# Fitting a nanobody to an ErfK/YbiS/YcfS/YnhG protein

The nanobody covers a patch of strands, loops and a short helix near the N-terminus of ErfK/YbiS/YcfS/YnhG from Oceaniovalibus guishaninsula. This surface mixes aromatic rings, small nonpolar side chains, charged groups and exposed backbone. All structures and outcomes described here are computed, and none has been measured.

Target sequence: MSRRDVAVRDDVAPNSIHIFPEYFCIYHITAPGQAREYHVAVGDQGRNLRGMTTIRRKEEWPSWTPTTNMIHREPDKYGPFAGGMAGGPDNPLGARALYLYRGNRDTMYRIHGTPQPWTIGRAVSSGCIRLTNDDIVDLYNATEIGTTVHSYL

Starting nanobody: QVQLVESGGGVVQTGDSLMLSCTVSGHTLRGSAMGWFRQTPRKQREFVAAIEGSGGTTIYGNSVKGRFTVSRDNAKNMVYLRMNSLKPEDTAVYFCAVGPPILLSSHEIEGYNYWGQGTQVTVSS

Predicted structure:
């Protein structure tokens, strides 16, 4: 599904990001009354994100560490990465990641790319908020540290 | 994933009434904008009726105002379109749609990001 520019309510702050997990969409407000719509997959963590956070960290081709449970369940697949998986085309965070904070506290919620673009528009068993790599690059380049992110449950 | 399924379409006579239903799954209706559109061959989808988010305000296209009523049942996750005094020009495929409340307009296609497959309504003279 392609990203699109759409008209939105004009009482929403420019530059803010709005996540609607039940609609599998993100809206980045690009000007008063204007937004860019992105389609997303929503993981189990992403369904629990509520309220306002702030982007405090951004990473190109981020590293990723599998959980202890993932290594236990699939040791041949994830065991080699117990110390961390370098960024790359097979990395679950994909091409970019935006890291969401409340004050100085890392919420552990991420808006990120994916090696599995066919999952977009679906609820998935793991992860937070996934975009295609092309879409996360577009959103990443359009957002700054300090951007507010609003999640609607 | 979000799915919308319309039902209740069929062939009726001029002057008859018909009620369409739309079942929404994978999404909770509370707070959503819900709309009905219709399409005839070789034309763009045209607006029929909508019920806005938490306020429940209804709006109608000029050609159906006074004849059609939109409503919803949040407990059943269903949206309805009651069509009275049907005319041959009401013949179309009817689609229900849902969209997040941030989108600007309930009466425009762009106000909705999920659509049903449609149900055919045919009104005989």
């Amino acid at each position: 599904m392609s990203r699109r520019d759409v008209a939105v309510r004009d009482d929403v702050a420019p530059n803010s990001i709005h996540i609607f997990p039940e609609y599998f969409c993100i809206y980045h407000i690009t000007a008063p009354g204007q937004a860019r719509e992105y389609h997303v997959a929503v993981g189990d963590q992403g369904r629990n994100l509520r309220g306002m956070t702030t982007i405090r960290r951004k990473e190109e081709w981020p590293s990723w560490t599998p959980t202890t449970n993932m290594i236990h369940r699939e040791p041949d697949k994830y065991g080699p990465f117990a110390g961390g998986m370098a960024g790359g085309p097979d990395n679950p965070l994909g091409a970019r990641a935006l890291y969401l904070y409340r004050g100085n506290r890392d919420t552990m919620y991420r808006i990120h790319g994916t090696p599995q673009p066919w999952t977009i528009g679906r609820a998935v068993s793991s992860g937070c908020i996934r975009l295609t790599n092309d879409d996360i690059v577009d959103l990443y380049n359009a957002t700054e540290i300090g951007t507010t992110v609003h999640s609607y449950l | 994933q979000v799915q919308l399924v319309e039902s209740g379409g069929g062939v009726v006579q001029t002057g008859d009434s018909l009620m369409l239903s739309c079942t929404v799954s994978g999404h909770t209706l509370r707070g959503s904008a819900m709309g009905w559109f219709r399409q005839t061959p070789r034309k763009q989808r045209e607006f029929v009726a909508a019920i806005e988010g938490s306020g429940g305000t209804t709006i109608y296209g000029n050609s159906v105002k006074g004849r059609f009523t939109v409503s919803r049942d949040n407990a059943k996750n269903m949206v309805y379109l009651r069509m009275n005094s049907l005319k041959p020009e009401d013949t179309a495929v009817y689609f229900c749609a849902v969209g997040p409340p941030i989108l600007l307009s309930s009466h425009e296609i762009e106000g909705y990001n999920y659509w049903g497959q449609g149900t055919q309504v045919t009104v005989s003279s």

Numbering runs sequentially along each chain, without an antibody scheme. At the start, the binder's CDR3 loop lies across target Val6 to Arg9, His18, Phe20, Tyr23 and Tyr27, while CDR1 meets target Glu22 and Tyr23. Each candidate mutates the parent sequence, meaning the best nanobody so far, and is compared with it.

## 1. G26H + G99M + P100W

Binder Gly26 grazes target Glu22, the Gly99 backbone hydrogen-bonds to target Tyr23, and Pro100 rests against target Phe20, Tyr23 and Tyr27. The candidate ranks worse. No reliable binding pose emerges. Tryptophan may be too large for the proline's niche, but the three mutations cannot be judged separately.

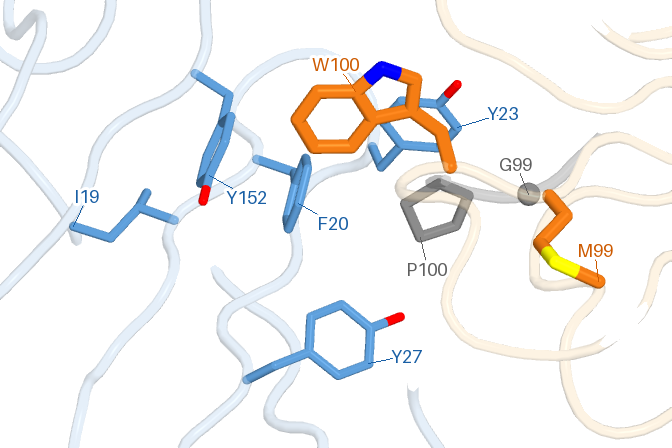
P100W and G99M are overlaid on the parent's pose near target Phe20, Tyr23 and Tyr27, with old side chains gray, new ones orange and target residues blue. Only one of the repeated predictions is pictured each time, with dashes for its possible hydrogen bonds; the text counts only contacts that most of the models share.

## 2. G99A + I102S + L103M

Alongside Gly99, this changes binder Ile102, which contacts target Val8, His18, Phe20 and Tyr27, and Leu103, which touches target Val6 and Tyr27. Predicted binding is weaker, and the placement is uncertain. A small, polar serine plausibly leaves the isoleucine's largely nonpolar site unfilled, though the other mutations may contribute.

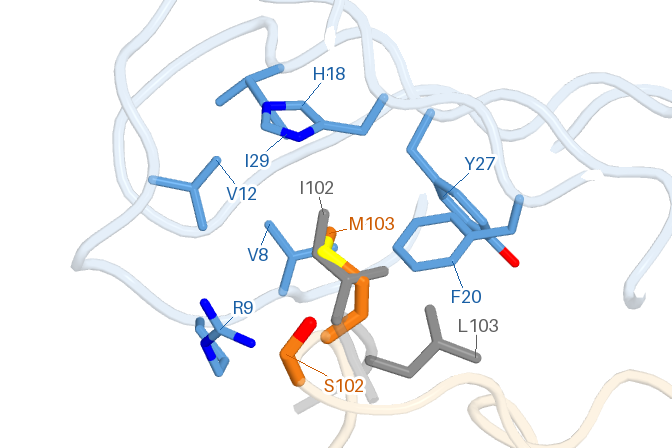
L103M and I102S are overlaid on the parent's pose near target Val8, His18, Phe20 and Tyr27.

## 3. P100Y

Binder Pro100, nestled among the target's aromatic rings, now changes alone. Tyrosine is predicted to destabilize the complex and gives no dependable pose. Proline is compact and restricts the backbone, and this site may need both properties.

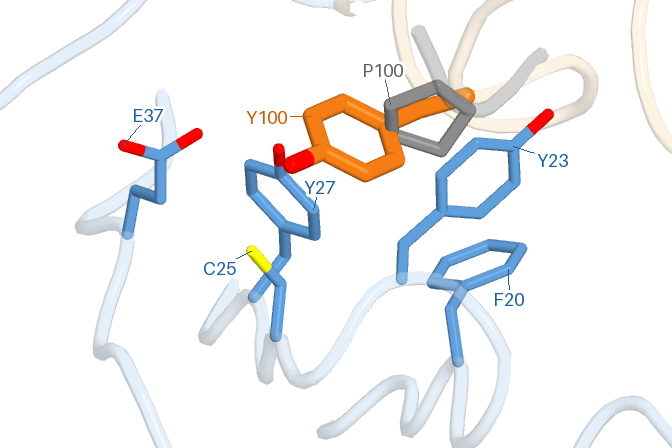
P100Y is shown with target Phe20, Tyr23 and Tyr27.

## 4. G99M + E110D + G111L

Binder Gly99 and Glu110 use their backbones to hydrogen-bond to target Tyr23 and Arg4, respectively, while Gly111 has no lasting contact. The candidate is predicted to bind better and becomes the parent sequence.

Asp110 keeps the bond, Leu111 reaches target Val6, and Met99 only skims target Tyr23. Binder Asn113 now meets that tyrosine, and Tyr114 shifts its hydrogen bond from the target backbone at Tyr23 to Glu22. Binder Thr28 and Leu104 lose bonds to target Glu22 and Ala7. Added nonpolar contact may help, but no single mutation can take the credit.

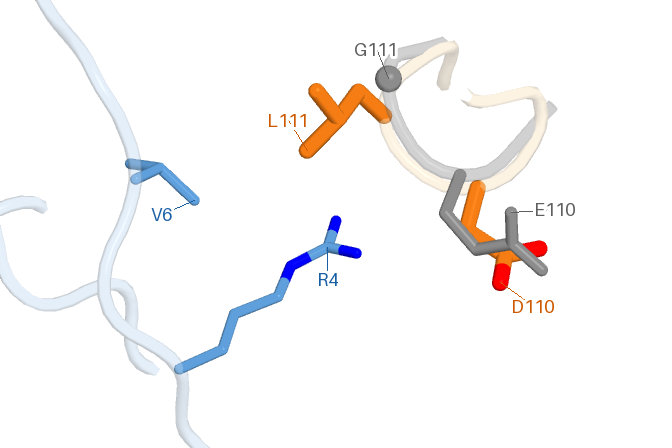
E110D and G111L are shown with target Arg4 and Val6, the old binder overlaid on the new pose.

## 5. H27F + L104G + L111F

Binder His27 hydrogen-bonds to target Glu22, Leu104 lies against target Val8 and Arg9, and Leu111 touches target Val6. This combination ranks far worse, with no trustworthy pose. Phenylalanine cannot reproduce histidine's hydrogen bond, and glycine may loosen the loop, so several causes are possible.

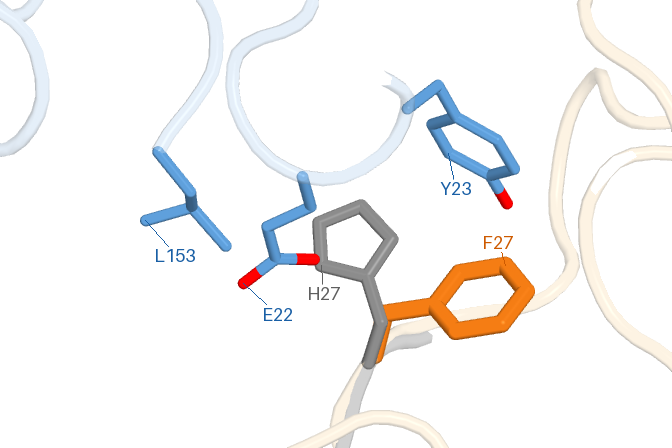
H27F is overlaid on the parent's pose beside target Glu22, Tyr23 and Leu153.

## 6. P100A + I102L + L111Q

Binder Pro100 contacts target Tyr23 and Tyr27, Ile102 fills its site beside target Phe20, and Leu111 meets target Val6. Predicted binding is much weaker, and the binding geometry is unresolved. Losing proline's rigidity, moving isoleucine's branch or making position 111 polar could each be responsible.

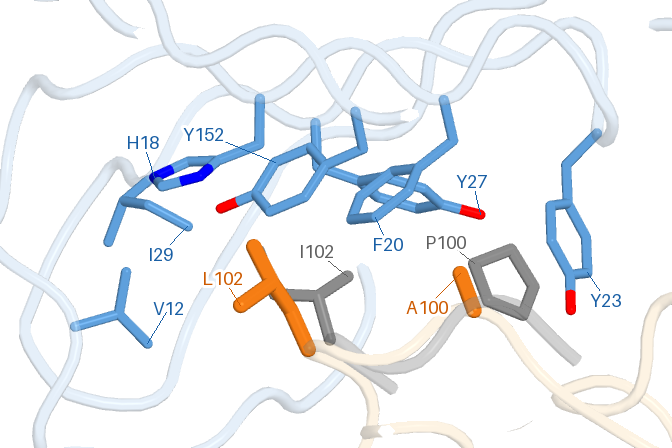
I102L and P100A are shown with target His18, Phe20, Tyr23 and Tyr27.

## 7. N113S

Binder Asn113 leans against target Tyr23. Serine is predicted to stabilize the complex and is carried forward. It touches the same ring, so the contacts do not explain the gain.

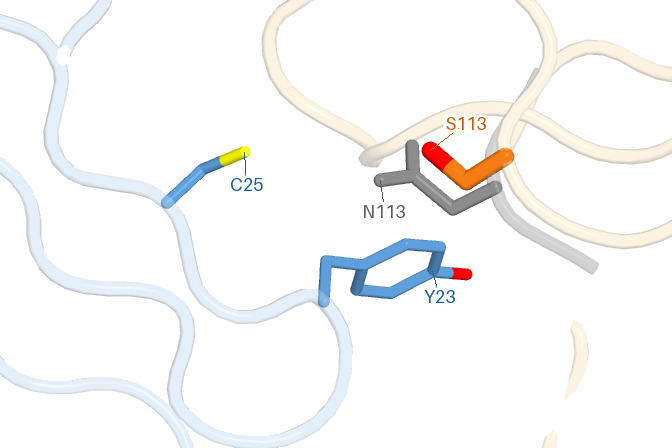
N113S is shown beside target Tyr23 and Cys25.

## 8. I102F

Binder Ile102 contacts target Val8, His18, Phe20 and Tyr27, and its backbone pairs with that of target Arg9. The candidate is predicted to bind far worse. Phe102 keeps the backbone bond and adds side-chain contact with target Arg9 and Val12, but loses target Tyr27. Binder Pro100 now touches target Cys25. The flat ring probably fits poorly where the branched side chain sat, despite the new contacts.

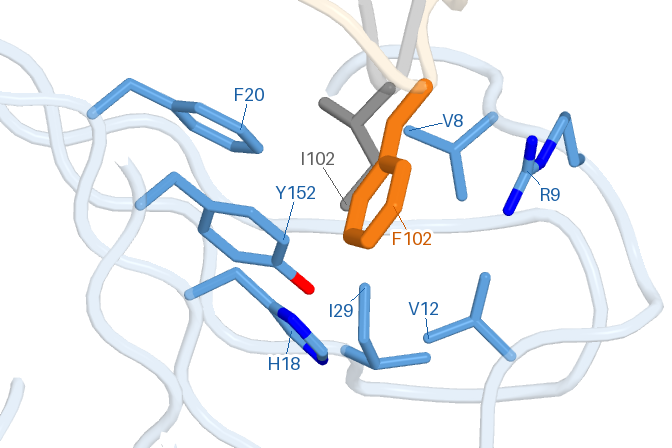
I102F is shown among target Val8, Arg9, Val12, His18 and Phe20.

## 9. G26D + P100A + I102F

Binder Gly26 lies at the edge of target Glu22, while Pro100 and Ile102 cover the target's aromatic cluster. Predicted binding is far weaker, with no well-defined pose. I102F was costly alone and could account for this, leaving the effects of its companions unknown.

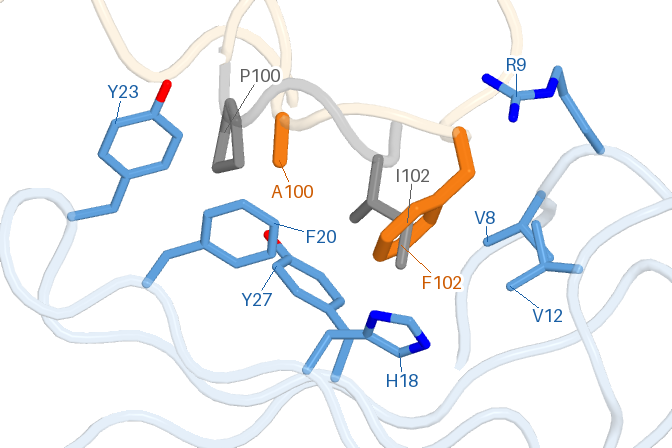
I102F and P100A are shown with target Val8, His18, Phe20, Tyr23 and Tyr27.

## 10. Y114D

Binder Tyr114 rests against target Tyr23 and hydrogen-bonds to the backbone of target Glu22. The mutation is predicted to destabilize the complex severely. Asp114 hardly reaches the target's tyrosine, and binder Ser113 loses it too. Aspartate likely lacks the necessary reach and surface, and its charge may be unwelcome near the glutamate.

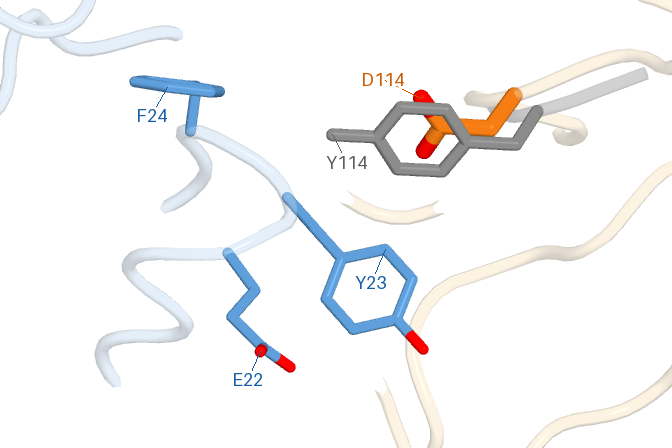
Y114D is shown with target Glu22, Tyr23 and Phe24.

## 11. L104T

Binder Leu104 lies along target Ala7, Val8 and Arg9. The candidate ranks better and becomes the parent sequence. Thr104 still touches the latter two and restores the backbone pairing with target Ala7, while the binder's Met99 backbone bonds to target Tyr23. In this version of the loop, a shorter side chain may let the backbones settle together.

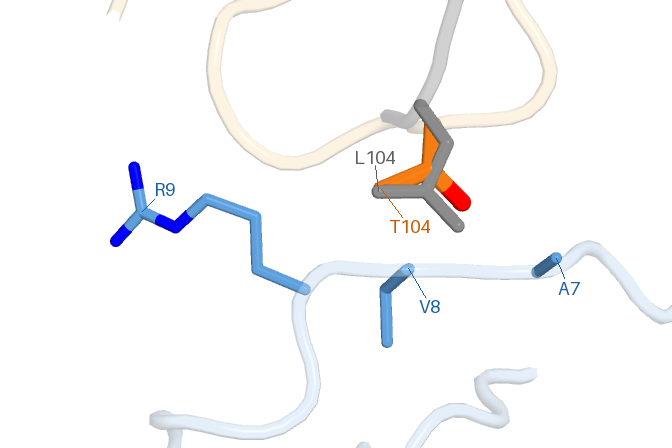
L104T is shown along target Ala7, Val8 and Arg9.

## 12. P101A

Binder Pro101 touches target Phe20 and Tyr23. With alanine, predicted binding is much weaker. Ala101 keeps contact with target Phe20 and gains a backbone bond to target Arg9. However, binder Ser32 loses its bond to target Tyr23, and Thr104 trades its packing against target Val8 and Arg9 for a hydrogen bond. Removing the proline seems to let the loop shift.

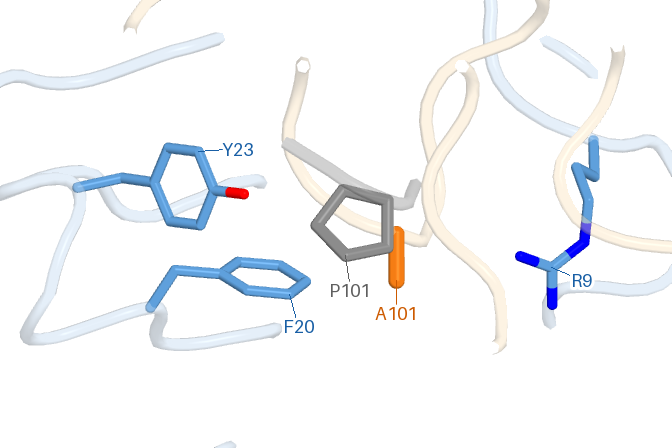
P101A is shown with target Arg9, Phe20 and Tyr23.

## 13. T28N + G31Y + P101A

Binder Thr28 and Gly31 in CDR1 make no persistent target contacts, while Pro101 touches target Phe20 and Tyr23. Together the mutations are predicted to stabilize the complex, and all three are kept.

Tyr31 spreads over target Phe20, Tyr152 and Leu153 and hydrogen-bonds to the last one's backbone. Asn28 and Ala101 touch the target only lightly, while binder His27, Val98 and Pro100 gain contact with target Glu22, Tyr23 and Phe20, respectively. The tyrosine's new foothold plausibly offsets the lost proline, although G31Y is not tested alone. A mutation that is costly by itself can therefore belong to a better combination.

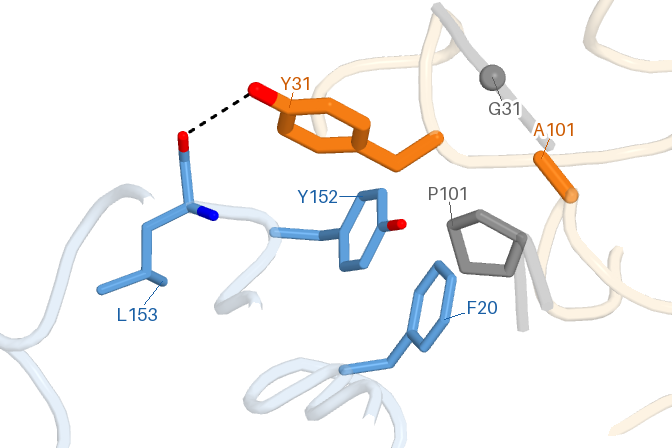
G31Y and P101A are shown with target Phe20, Tyr152 and Leu153, the old binder overlaid on the new pose.

## 14. T104A

Binder Thr104 bonds to the backbone of target Ala7 through both its backbone and its hydroxyl, and touches target Val8 and Arg9. Predicted binding is about the same, so threonine stays. Ala104 keeps the backbone pairing and contacts target Ala7 and Val8, suggesting that the hydroxyl is dispensable.

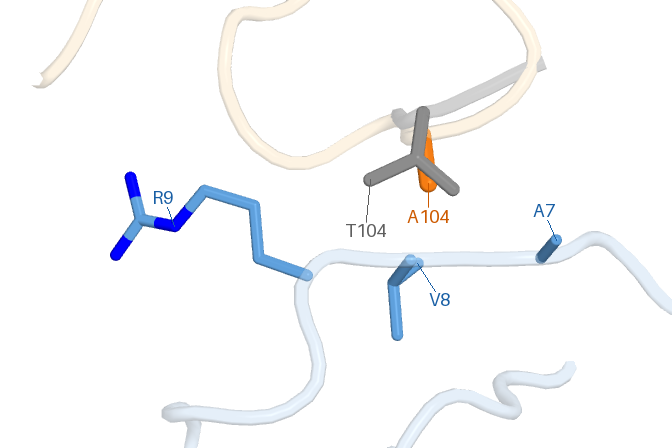
T104A is shown along target Ala7, Val8 and Arg9.

## 15. V98I + P100I + T104L

Binder Val98 touches target Tyr23, Pro100 sits in the aromatic cluster, and Thr104 pairs with target Ala7. The candidate ranks far worse and cannot be placed reliably. Earlier parents accommodated Leu104, so replacing Pro100 is a likelier cause, though this is not isolated.

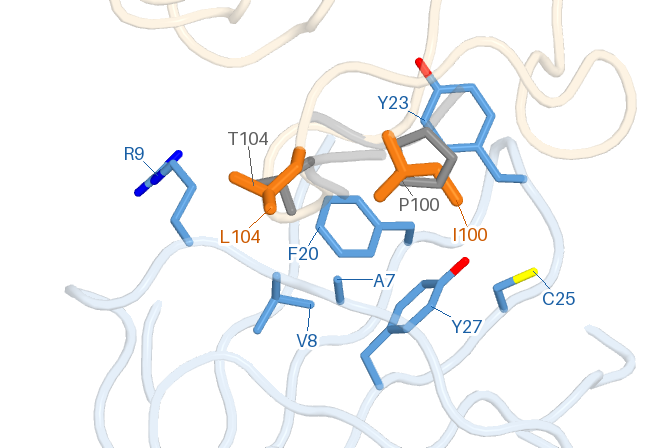
T104L and P100I are shown with target Ala7, Val8, Phe20, Tyr23 and Tyr27.

## 16. S113F

Binder Ser113 contacts target Tyr23. Phenylalanine ranks about level with the parent sequence and is not kept. It also reaches target Cys25, and binder Ser54 gains a bond to target Arg9. The position evidently has room for a ring, but the extra contact brings no predicted benefit.

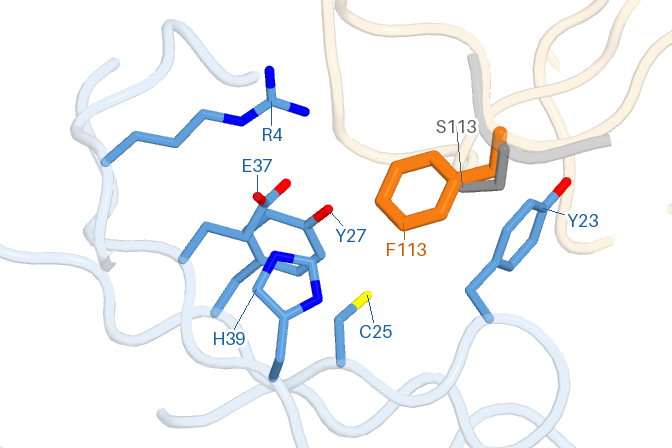
S113F is shown with target Tyr23, Cys25 and Tyr27.

## 17. T57S + M99R + I109P

Binder Thr57 in CDR2 and Ile109 have no regular target contacts, and Met99 bonds to target Tyr23 through its backbone. Predicted binding is essentially unchanged, and the parent sequence stays. Ser57 and Pro109 remain clear of the target, and Arg99 keeps the bond, which may explain the tolerance. Binder Tyr31 and Thr104 lose side-chain bonds to the target backbone without evident cost.

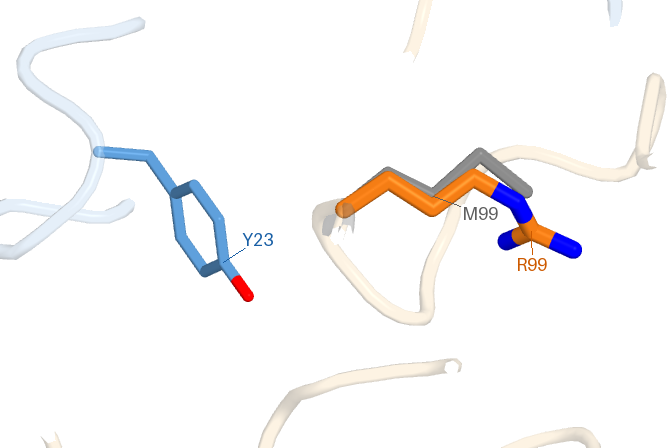
M99R is shown beside target Tyr23.

## 18. G26K

Binder Gly26 just brushes target Glu22. The candidate is predicted to bind about as well and is not adopted. Lys26 stays peripheral and forms no salt bridge, while binder His27 and Thr104 lose side-chain bonds to target Tyr23 and Ala7. An opposite charge nearby apparently adds little without close contact.

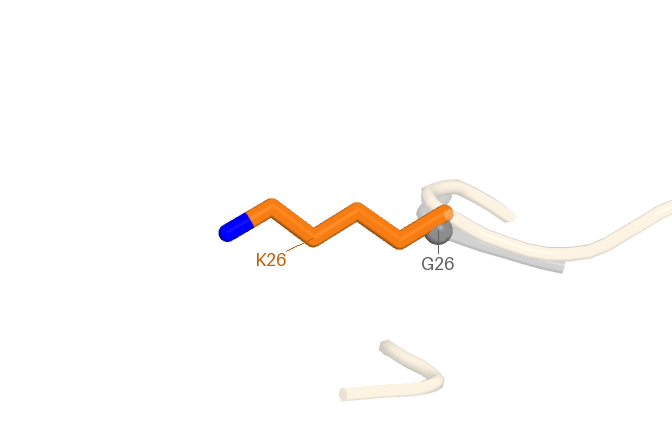
G26K is shown with no target residue close enough to draw.

## The resulting nanobody

Candidate 13 is the best overall, carrying T28N + G31Y + G99M + P101A + L104T + E110D + G111L + N113S. It ranks far better than the start, and its interface is predicted with confidence.

Final sequence: QVQLVESGGGVVQTGDSLMLSCTVSGHNLRYSAMGWFRQTPRKQREFVAAIEGSGGTTIYGNSVKGRFTVSRDNAKNMVYLRMNSLKPEDTAVYFCAVMPAILTSSHEIDLYSYWGQGTQVTVSS

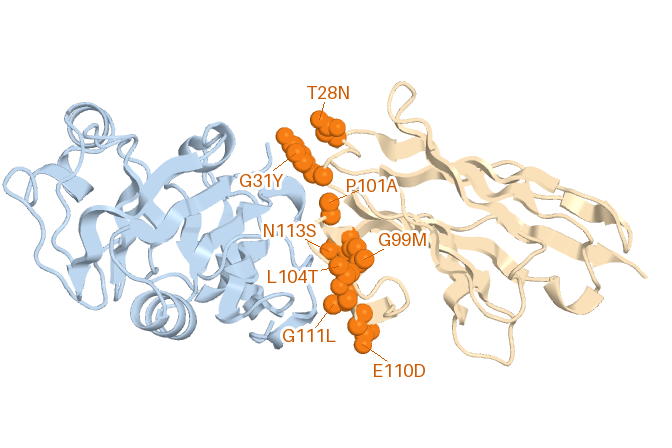
The final complex shows the target in pale blue and the binder in pale orange, with side chains that differ from the start as orange spheres.

## What this target wants from a binder

The predictions favor close-fitting, nonpolar cover for target Phe20, Tyr23 and Tyr27: a compact proline at binder position 100 and a branched isoleucine at 102, with Leu103 alongside. Around target Glu22 and Tyr23, they favor binder Tyr114 for its ring and hydrogen bond, and the best design retains the polar His27 and Ser32. Binder Tyr31 extends the interface to target Tyr152 and Leu153, although its support comes from a combination.

Along target Ala7 to Arg9, the modelled interface pairs backbone with backbone through binder positions 102 and 104, and threonine or alanine suits 104. Binder positions 26, 99 and 113 allow more variety.

The predictions argue against aromatic rings at binder positions 100 and 102, aspartate at 114, and removing Pro101 without compensating changes. They reward fit and a well-placed CDR3 backbone more than added contact alone.